# Side-chain replacements in a nanobody designed against ribosomal RNA methyltransferase H

The target is ribosomal RNA large subunit methyltransferase H, from Pseudomonadota.

Target sequence: MKITIINIANKMPSWVEDGCNEYLKRINRGKYSCQILEIKCDKNNKRSALENMELEAKKIELAIPHGSFVIALDERGKSLDSIKFAHLLEKTTLDTPQICFIIGGADGIHPSLRAKAHLNISLSAFVFPHALVRVIILEQVYRAISILENHPYHRE

Starting nanobody, numbered sequentially along the chain: QVQLVESGGGSVQAGGSLRLSCAASGVAPRFVLMGWFRQAPGKQREFVAAIIVRFGPTYYADSVKGRFTITRDNAKNTMYLQMDSLKPEDTAVYYCNALAFDSDGKMPLYWGQGTQVTVSS

Computed backbone of the complex, before any changes:
Amino acid sequence: MKITIINIANKMPSWVEDGCNEYLKRINRGKYSCQILEIKCDKNNKRSALENMELEAKKIELAIPHGSFVIALDERGKSLDSIKFAHLLEKTTLDTPQICFIIGGADGIHPSLRAKAHLNISLSAFVFPHALVRVIILEQVYRAISILENHPYHRE
Amino acid sequence: QVQLVESGGGSVQAGGSLRLSCAASGVAPRFVLMGWFRQAPGKQREFVAAIIVRFGPTYYADSVKGRFTITRDNAKNTMYLQMDSLKPEDTAVYYCNALAFDSDGKMPLYWGQGTQVTVSS
Repeated sequence: MKITIINIANKMPSWVEDGCNEYLKRINRGKYSCQILEIKCDKNNKRSALENMELEAKKIELAIPHGSFVIALDERGKSLDSIKFAHLLEKTTLDTPQICFIIGGADGIHPSLRAKAHLNISLSAFVFPHALVRVIILEQVYRAISILENHPYHRE
Repeated sequence: QVQLVESGGGSVQAGGSLRLSCAASGVAPRFVLMGWFRQAPGKQREFVAAIIVRFGPTYYADSVKGRFTITRDNAKNTMYLQMDSLKPEDTAVYYCNALAFDSDGKMPLYWGQGTQVTVSS
């Protein structure tokens, strides 16, 4: 199973990168592979939020690996249920070799891209700085893998 | 349902220190992230610090980095905020929060009731 996380960000503090790498090491030691693709925001103060989201959506669509099950992280999506998420991951692995998570920029994910996603998931984490969302989704992915492999991480 | 209770607030002179605690209880809570926010009178609530439970690093707002330290005791389900070199602008109600799985497997965001911190000149 290949897992790709597409993230729109201008800068990533080194401690965020370290947190991401800690989880990536643990995910990547088994039958799963996980990578983060960082896409820079195109900063232009003359464009509206919607125009920025549209340009970001075009870059995101080009980066999505072919044949991916696409999950958008959006405040309007469904709440995350760790057990149901683990079962989704298991079922998707049988039918689709790739999962792709999309984390939008500061303005969110363009509606056309949200509509094309196979699933929209909401994180209550939106009150936290945007940079933390990456670490949170990696933790959720590792927790789901731990459930499927019956690793004590998910029980602690 | 997860319940969060802050303690350790109070009054202190500038340059002083306080240690806040956030005790968490509930039926089999499984925490993902715990954090601190604060709200000064007439201002919006602002992020202070966060810790990802297990393996995760700590995060700090620029205004407190180097002065505040967030830690967690996994055995007690308690989070701490050590606040050193306090300034009058740190005066606020401090709230803890947490992302935790509930008994239905959802991951809501929980807030405490807040604790007052007052820093005088």

All structures and binding effects described here are computed, not measured.

Variant 1. The paired replacements R30K in CDR1 and F55I in CDR2 seem, in the prediction, not to matter for binding. Lysine keeps arginine's hydrogen bond to the backbone of target H154 and loses the one to R155, while lying against R155 and E156. Isoleucine retains target Y23 and meets E22, but lacks the ring's reach to R26 and Y153. The binder's Y59 also slips away from target V16. These exchanges may offset one another or may each be minor, and the starting design remains the parent.

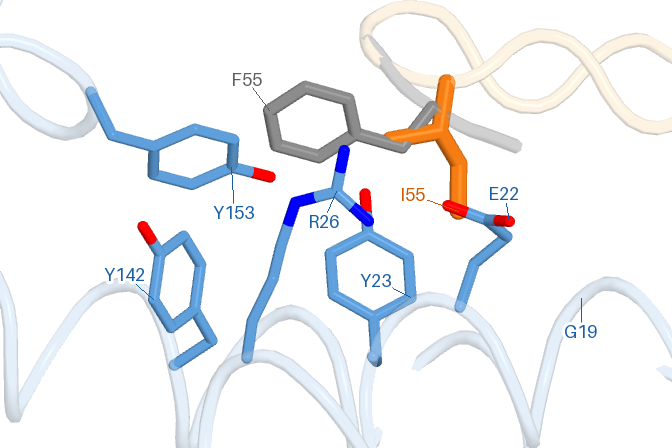
Replacement F55I near target Y23, R26 and Y153, with the old side chain in gray, the new one in orange and target residues in blue. Only one of the repeated predictions is pictured each time, with dashes for its possible hydrogen bonds; the text counts only contacts that most of the models share.

Variant 2. With G105Y and L109R, both in CDR3, the nanobody is predicted to bind far more loosely than the parent. No reliable bound structure emerges, so only the old contacts can be read. G105 forms a backbone-to-backbone hydrogen bond with target S82, a close approach that may leave no room for a tyrosine ring. L109 rests on target V127 and F128, a nonpolar surface ill suited to a charged arginine. Either change could account for the loss, and neither is kept.

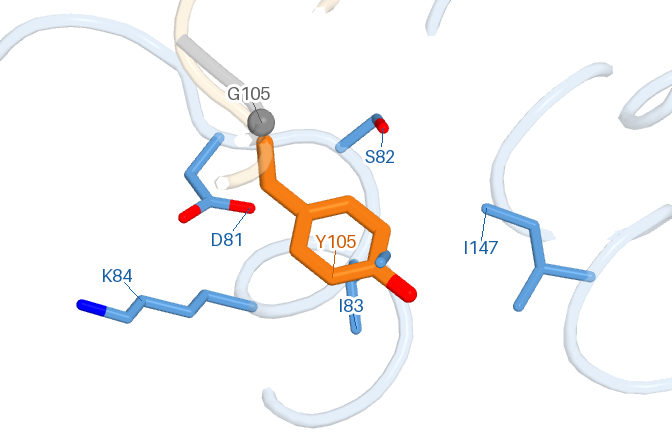
Replacement G105Y, laid onto the parent's pose, near target D81, S82 and I83.

Variant 3. The affinity of the I52M, Y59F variant is estimated to be higher than that of the parent. Both residues belong to CDR2 and face the target's helices. The longer, flexible methionine keeps isoleucine's contacts with target Y23 and V135 and extends to E139. Phenylalanine stays on target W15 and L132 and trades V16 for V135. The binder's R54 loses some packing on target E156 but keeps its salt bridge. A plausible reading is that this largely hydrophobic patch benefits from more reach at 52 and a ring without a hydroxyl at 59, although their shares cannot be separated. This variant becomes the parent.

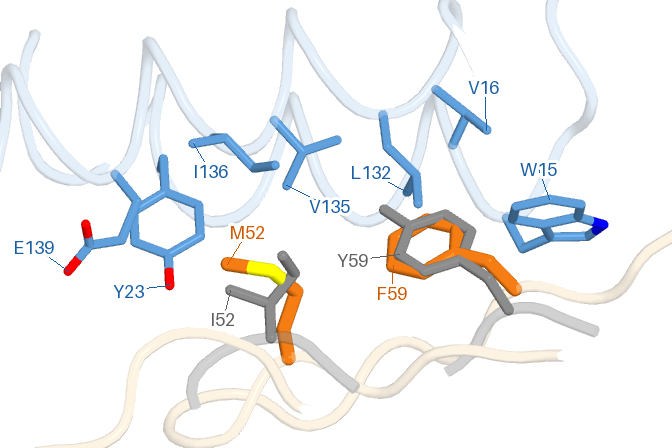
Replacements I52M and Y59F among target W15, Y23, L132, V135 and E139.

Variant 4. Carrying R30H in CDR1 and T58S in CDR2, the binder forms a modelled interaction that matches the parent's. R30 hydrogen-bonds to the backbone of target H154 and touches E156, but also lies near the like charge of target R143. Histidine avoids that pairing and bonds to the backbone of target R155 and E156, with no net benefit. Position 58 only grazes target W15, whether threonine or serine. The parent is retained.

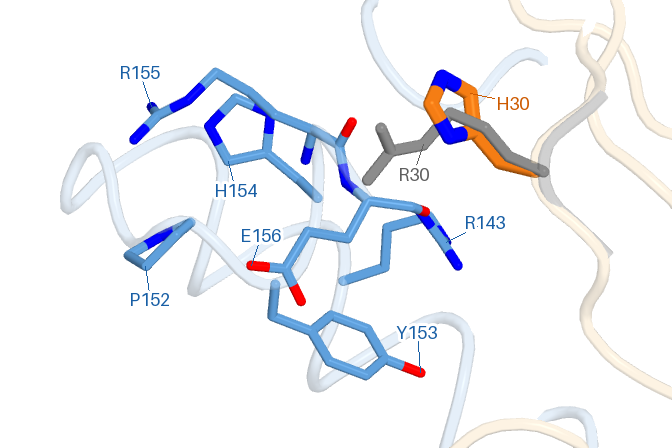
Replacement R30H beside target R143, H154, R155 and E156.

Variant 5. F55W in CDR2, together with N97D in CDR3, appears in the model to hurt binding. Tryptophan keeps the phenylalanine's contacts with target Y23, R26 and Y153, and exchanges E22 for Y142. Whereas N97 lies against target F128, aspartate makes only glancing contact with it and V127. Placing a charge beside this nonpolar loop probably carries a desolvation cost, but the bulkier ring at 55 may also contribute. Both replacements are discarded.

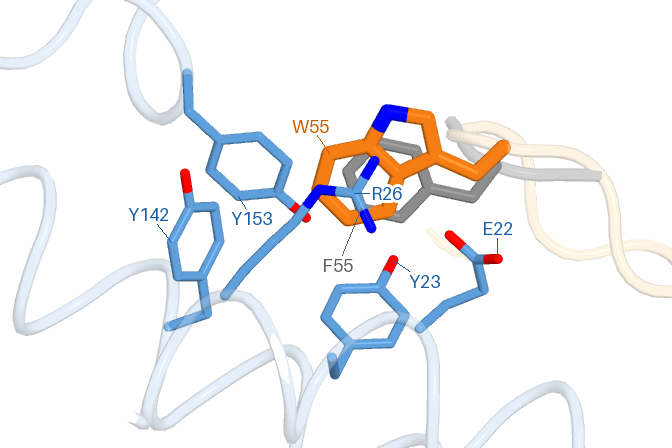
Replacement F55W among target E22, Y23, R26, Y142 and Y153.

Variant 6. R30S, made alone, yields a nanobody predicted to bind as tightly as the parent. The short serine gives up the hydrogen bond to the backbone of target H154 and merely brushes R143, H154 and E156. It also removes a positive charge from the vicinity of target R143. Arginine's favorable and unfavorable contacts may roughly cancel, or all may be too exposed to count for much. The parent keeps R30.

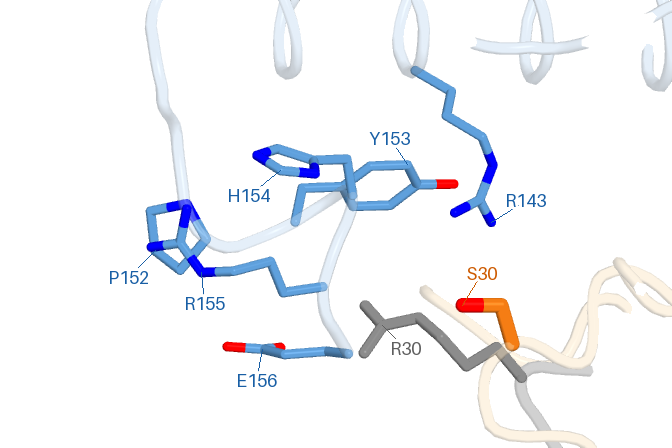
Replacement R30S near target R143, H154 and E156.

Variant 7. For R30S combined with M107L in CDR3, the estimated affinity is close to the parent's. Serine again stands in for arginine's contacts at the target's C-terminus, this time bonding to the backbone of E156. Leucine loses methionine's packing on target Q140, while its backbone hydrogen-bonds to S124. Elsewhere, the binder's R54 gains contacts with target Y23 and E156, and its L99 reaches target I136. Since R30S alone makes little difference, M107L appears neutral in this setting too, and neither is adopted.

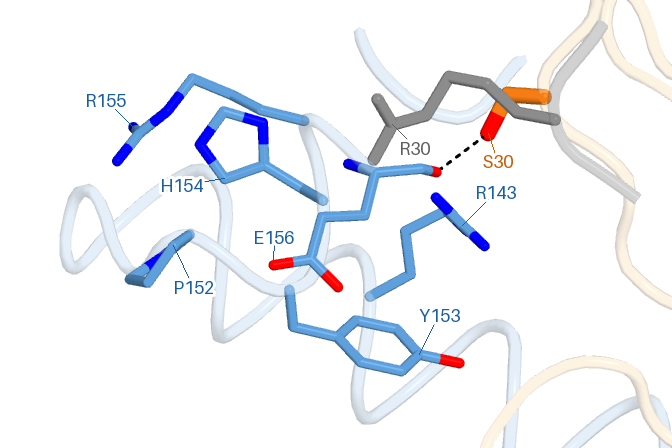
Replacement R30S alongside target R143 and the terminal residues H154, R155 and E156.

Variant 8. With R54H and F59W in CDR2, the computed interaction is about as strong as the parent's. Histidine still lies on target Y153 and E156, but forfeits arginine's salt bridge to E156 and its hydrogen bond to the Y153 backbone. Tryptophan covers the same target W15, L132 and V135 as phenylalanine, and the binder's L109 loses touch with target F128. The salt bridge thus looks dispensable, unless the larger ring compensates for it. The parent is unchanged.

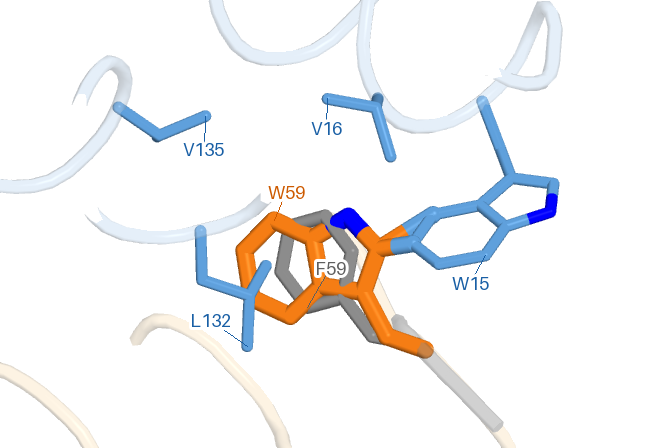
Replacement F59W against target W15, V16, L132 and V135.

Variant 9. The single CDR3 replacement L99G is predicted to impair binding. Leucine sits against target S124, A125 and F128, whereas glycine holds no lasting contact. The binder's L33 also loses target I136, and a new contact between its F101 and target Q140 does not make up the deficit. Removing the side chain probably leaves a cavity in a well-packed region and may make CDR3 more flexible. Leucine stays.

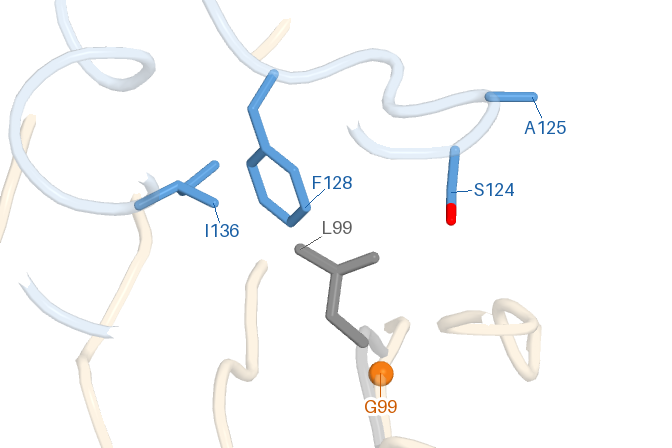
Replacement L99G near target S124, A125, F128 and I136.

Variant 10. P108D, also in CDR3, gives a binder expected to be tighter than the parent. Both proline and aspartate only skim target S124, so direct contact does not explain the result. The differences lie elsewhere in the binder: M107 gains target L123, L99 shifts from target A125 and F128 to I136, and the backbone of R54 hydrogen-bonds to target Y23. Releasing the proline's backbone constraint may let the loop settle differently. P108D passes into the new parent.

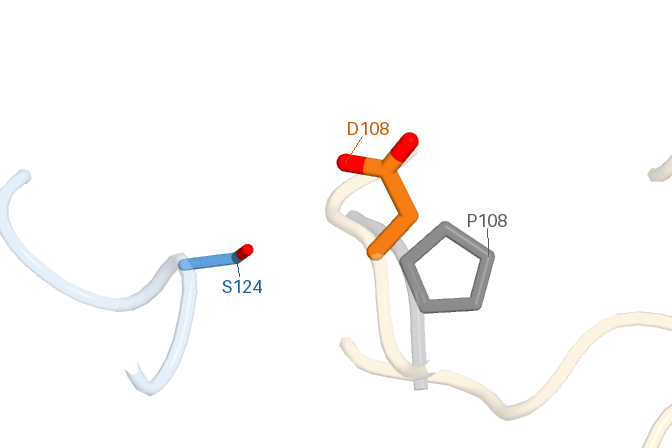
Replacement P108D beside target S124.

Variant 11. The F101H, M107L variant, altered at two CDR3 sites, has an estimated affinity above the parent's. Histidine preserves phenylalanine's packing on target S82 and R143 and adds a hydrogen bond to Q140, as suits a polar ring in polar surroundings. Leucine keeps methionine's contacts with target L123 and Q140 and adds packing on L80, while its backbone hydrogen-bonds to the L80 backbone and to S124. M107L brought no evident gain in variant 7, so the benefit may come from histidine, or from leucine fitting differently beside H101 and D108. Both replacements are carried forward.

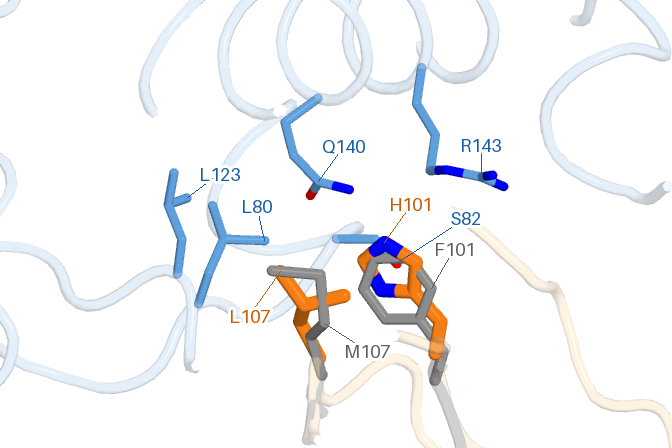
Replacements F101H and M107L among target L80, S82, L123, Q140 and R143.

Variant 12. Bearing P57L and T58P in CDR2, the nanobody forms a modelled interaction weaker than the parent's. P57 sits on target G19, where the absence of a side chain lets it approach the helix closely. Leucine keeps that contact and extends to target E22, while position 58 stays at the fringe of target W15. The binder's L33 also gains target L132. These added contacts do not explain a loss, but moving a proline along by one residue may strain the loop. The parent stands.

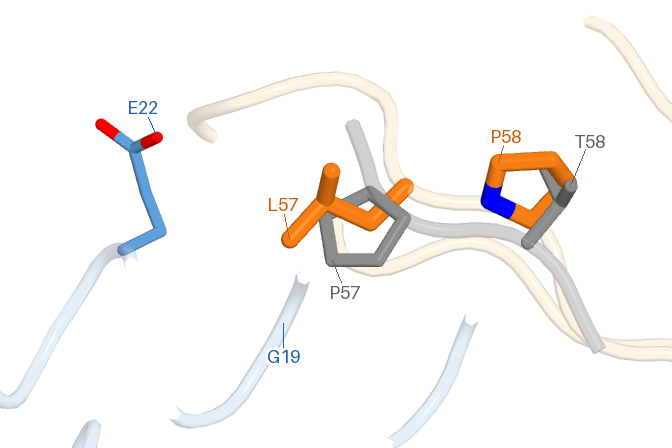
Replacements P57L and T58P near target G19 and E22.

Variant 13. F31I in CDR1 with V53L in CDR2 seems to leave predicted binding where it is. Position 31 has only marginal contact with target R143 before and after, and neither side chain at 53 engages the target consistently. Other binder residues adjust: L33, F55 and P57 gain contacts with target L132, Y23 and W15, respectively, while R30 loses target R155 and F55 loses target E22. The rearrangement brings no net advantage and is not kept.

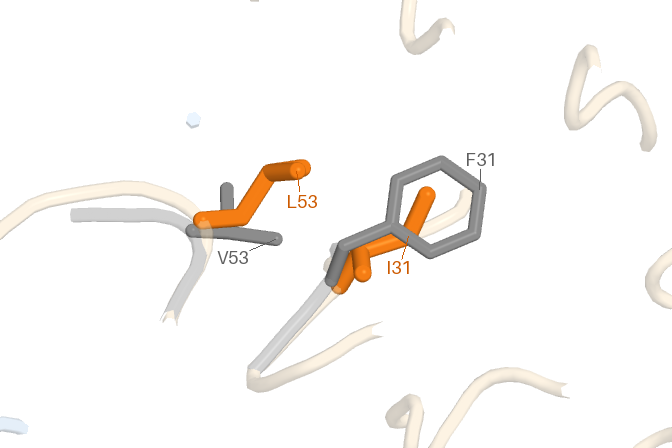
Replacements F31I and V53L, with no target residue close enough to be drawn.

Variant 14. Evaluated alone, V53L gives a binder computed to be as tight as the parent. Like valine, leucine finds no stable partner on the target, so its extra carbon presumably buries nothing at the interface. A distant new contact, between the binder's K106 and target S79, has no evident effect. Valine is retained.

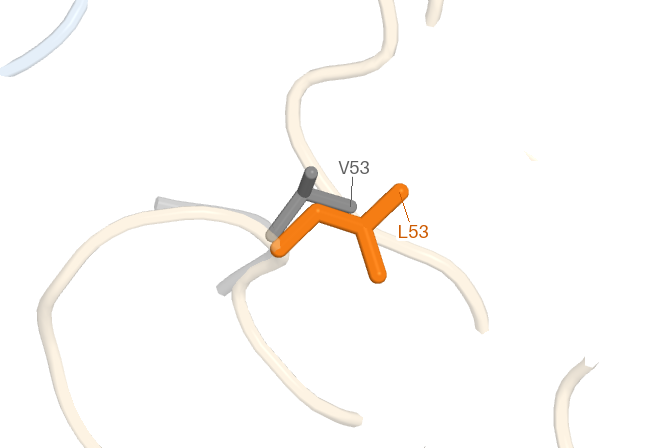
Replacement V53L, with no target residue near enough to appear.

Variant 15. The affinity of the T58P variant is estimated to be near that of the parent. Proline, like threonine, scarcely reaches target W15. The binder's P57 gains target W15 and D18, and the backbone of its F55 bonds to target Y23. Because proline is tolerated at 58, the loss in variant 12 probably stems from P57L, alone or in that combination. The parent keeps T58.

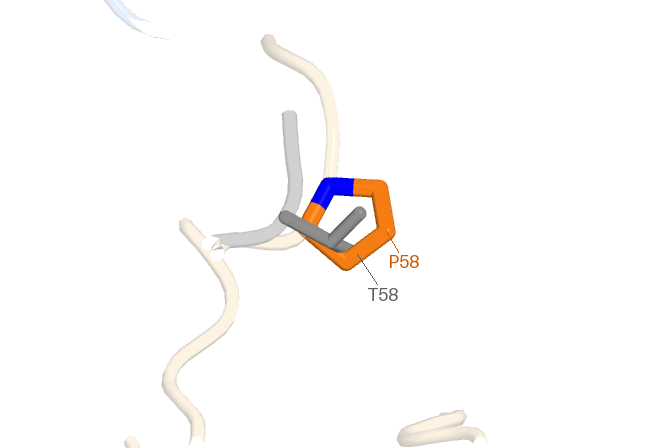
Replacement T58P, with no target residue within drawing range.

Variant 16. Carrying only F31I, the binder is predicted to hold the target about as firmly as the parent does. The phenylalanine's faint contact with target R143 disappears with isoleucine. In agreement with variant 13, position 31 seems to contribute little to recognition, and the replacement is not adopted.

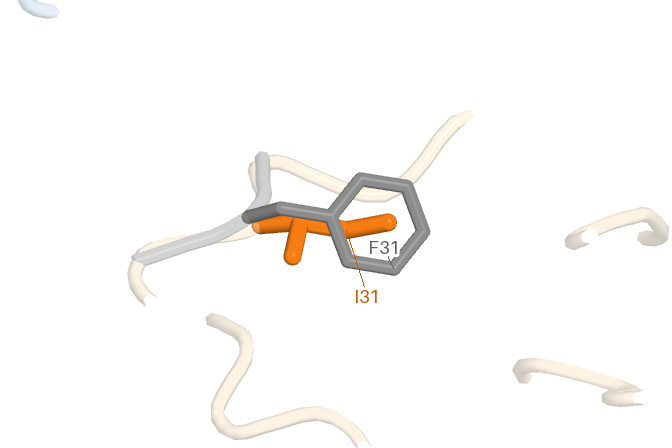
Replacement F31I, with no target residue lying close enough to be shown.

The best design overall is variant 11, which carries I52M, Y59F, F101H, M107L and P108D. It is predicted to bind far better than the starting nanobody, and its interface is modelled with confidence.

Final sequence: QVQLVESGGGSVQAGGSLRLSCAASGVAPRFVLMGWFRQAPGKQREFVAAIMVRFGPTFYADSVKGRFTITRDNAKNTMYLQMDSLKPEDTAVYYCNALAHDSDGKLDLYWGQGTQVTVSS

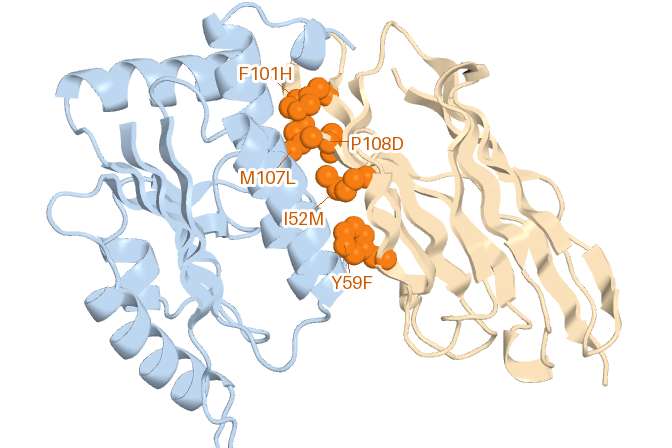
The whole final complex, with the target in pale blue, the binder in pale orange and the side chains that differ from the start as orange spheres.

The predictions favor a binder that covers two largely nonpolar regions of this target. The loop bearing target V127, F128 and P129 is met by the binder's L33, F37, F47, L109 and W111, along with the neutral N97. Beside it, position 99 needs a substantial side chain such as leucine to meet target S124 and I136. The helical surface around target W15, Y23, L132 and V135 suits a flexible hydrophobic residue at binder position 52 and an aromatic ring at 59, with F55 alongside and the compact P57 over target G19.

In CDR3, the favored arrangement has a ring able to hydrogen-bond to target Q140 at 101, glycine against target S82 at 105, leucine on target L80 and L123 at 107, and aspartate in place of proline at 108. Binder positions 30, 31, 53 and 58 tolerate the replacements tried, as 54 appears to do, but yield no predicted gain.

The clearest change to avoid is removal of the side chain at 99. On the less certain evidence of paired replacements, the predictions also disfavor charges at 97 or 109 beside target F128, added bulk at 55 or 105, and loss of the proline at 57.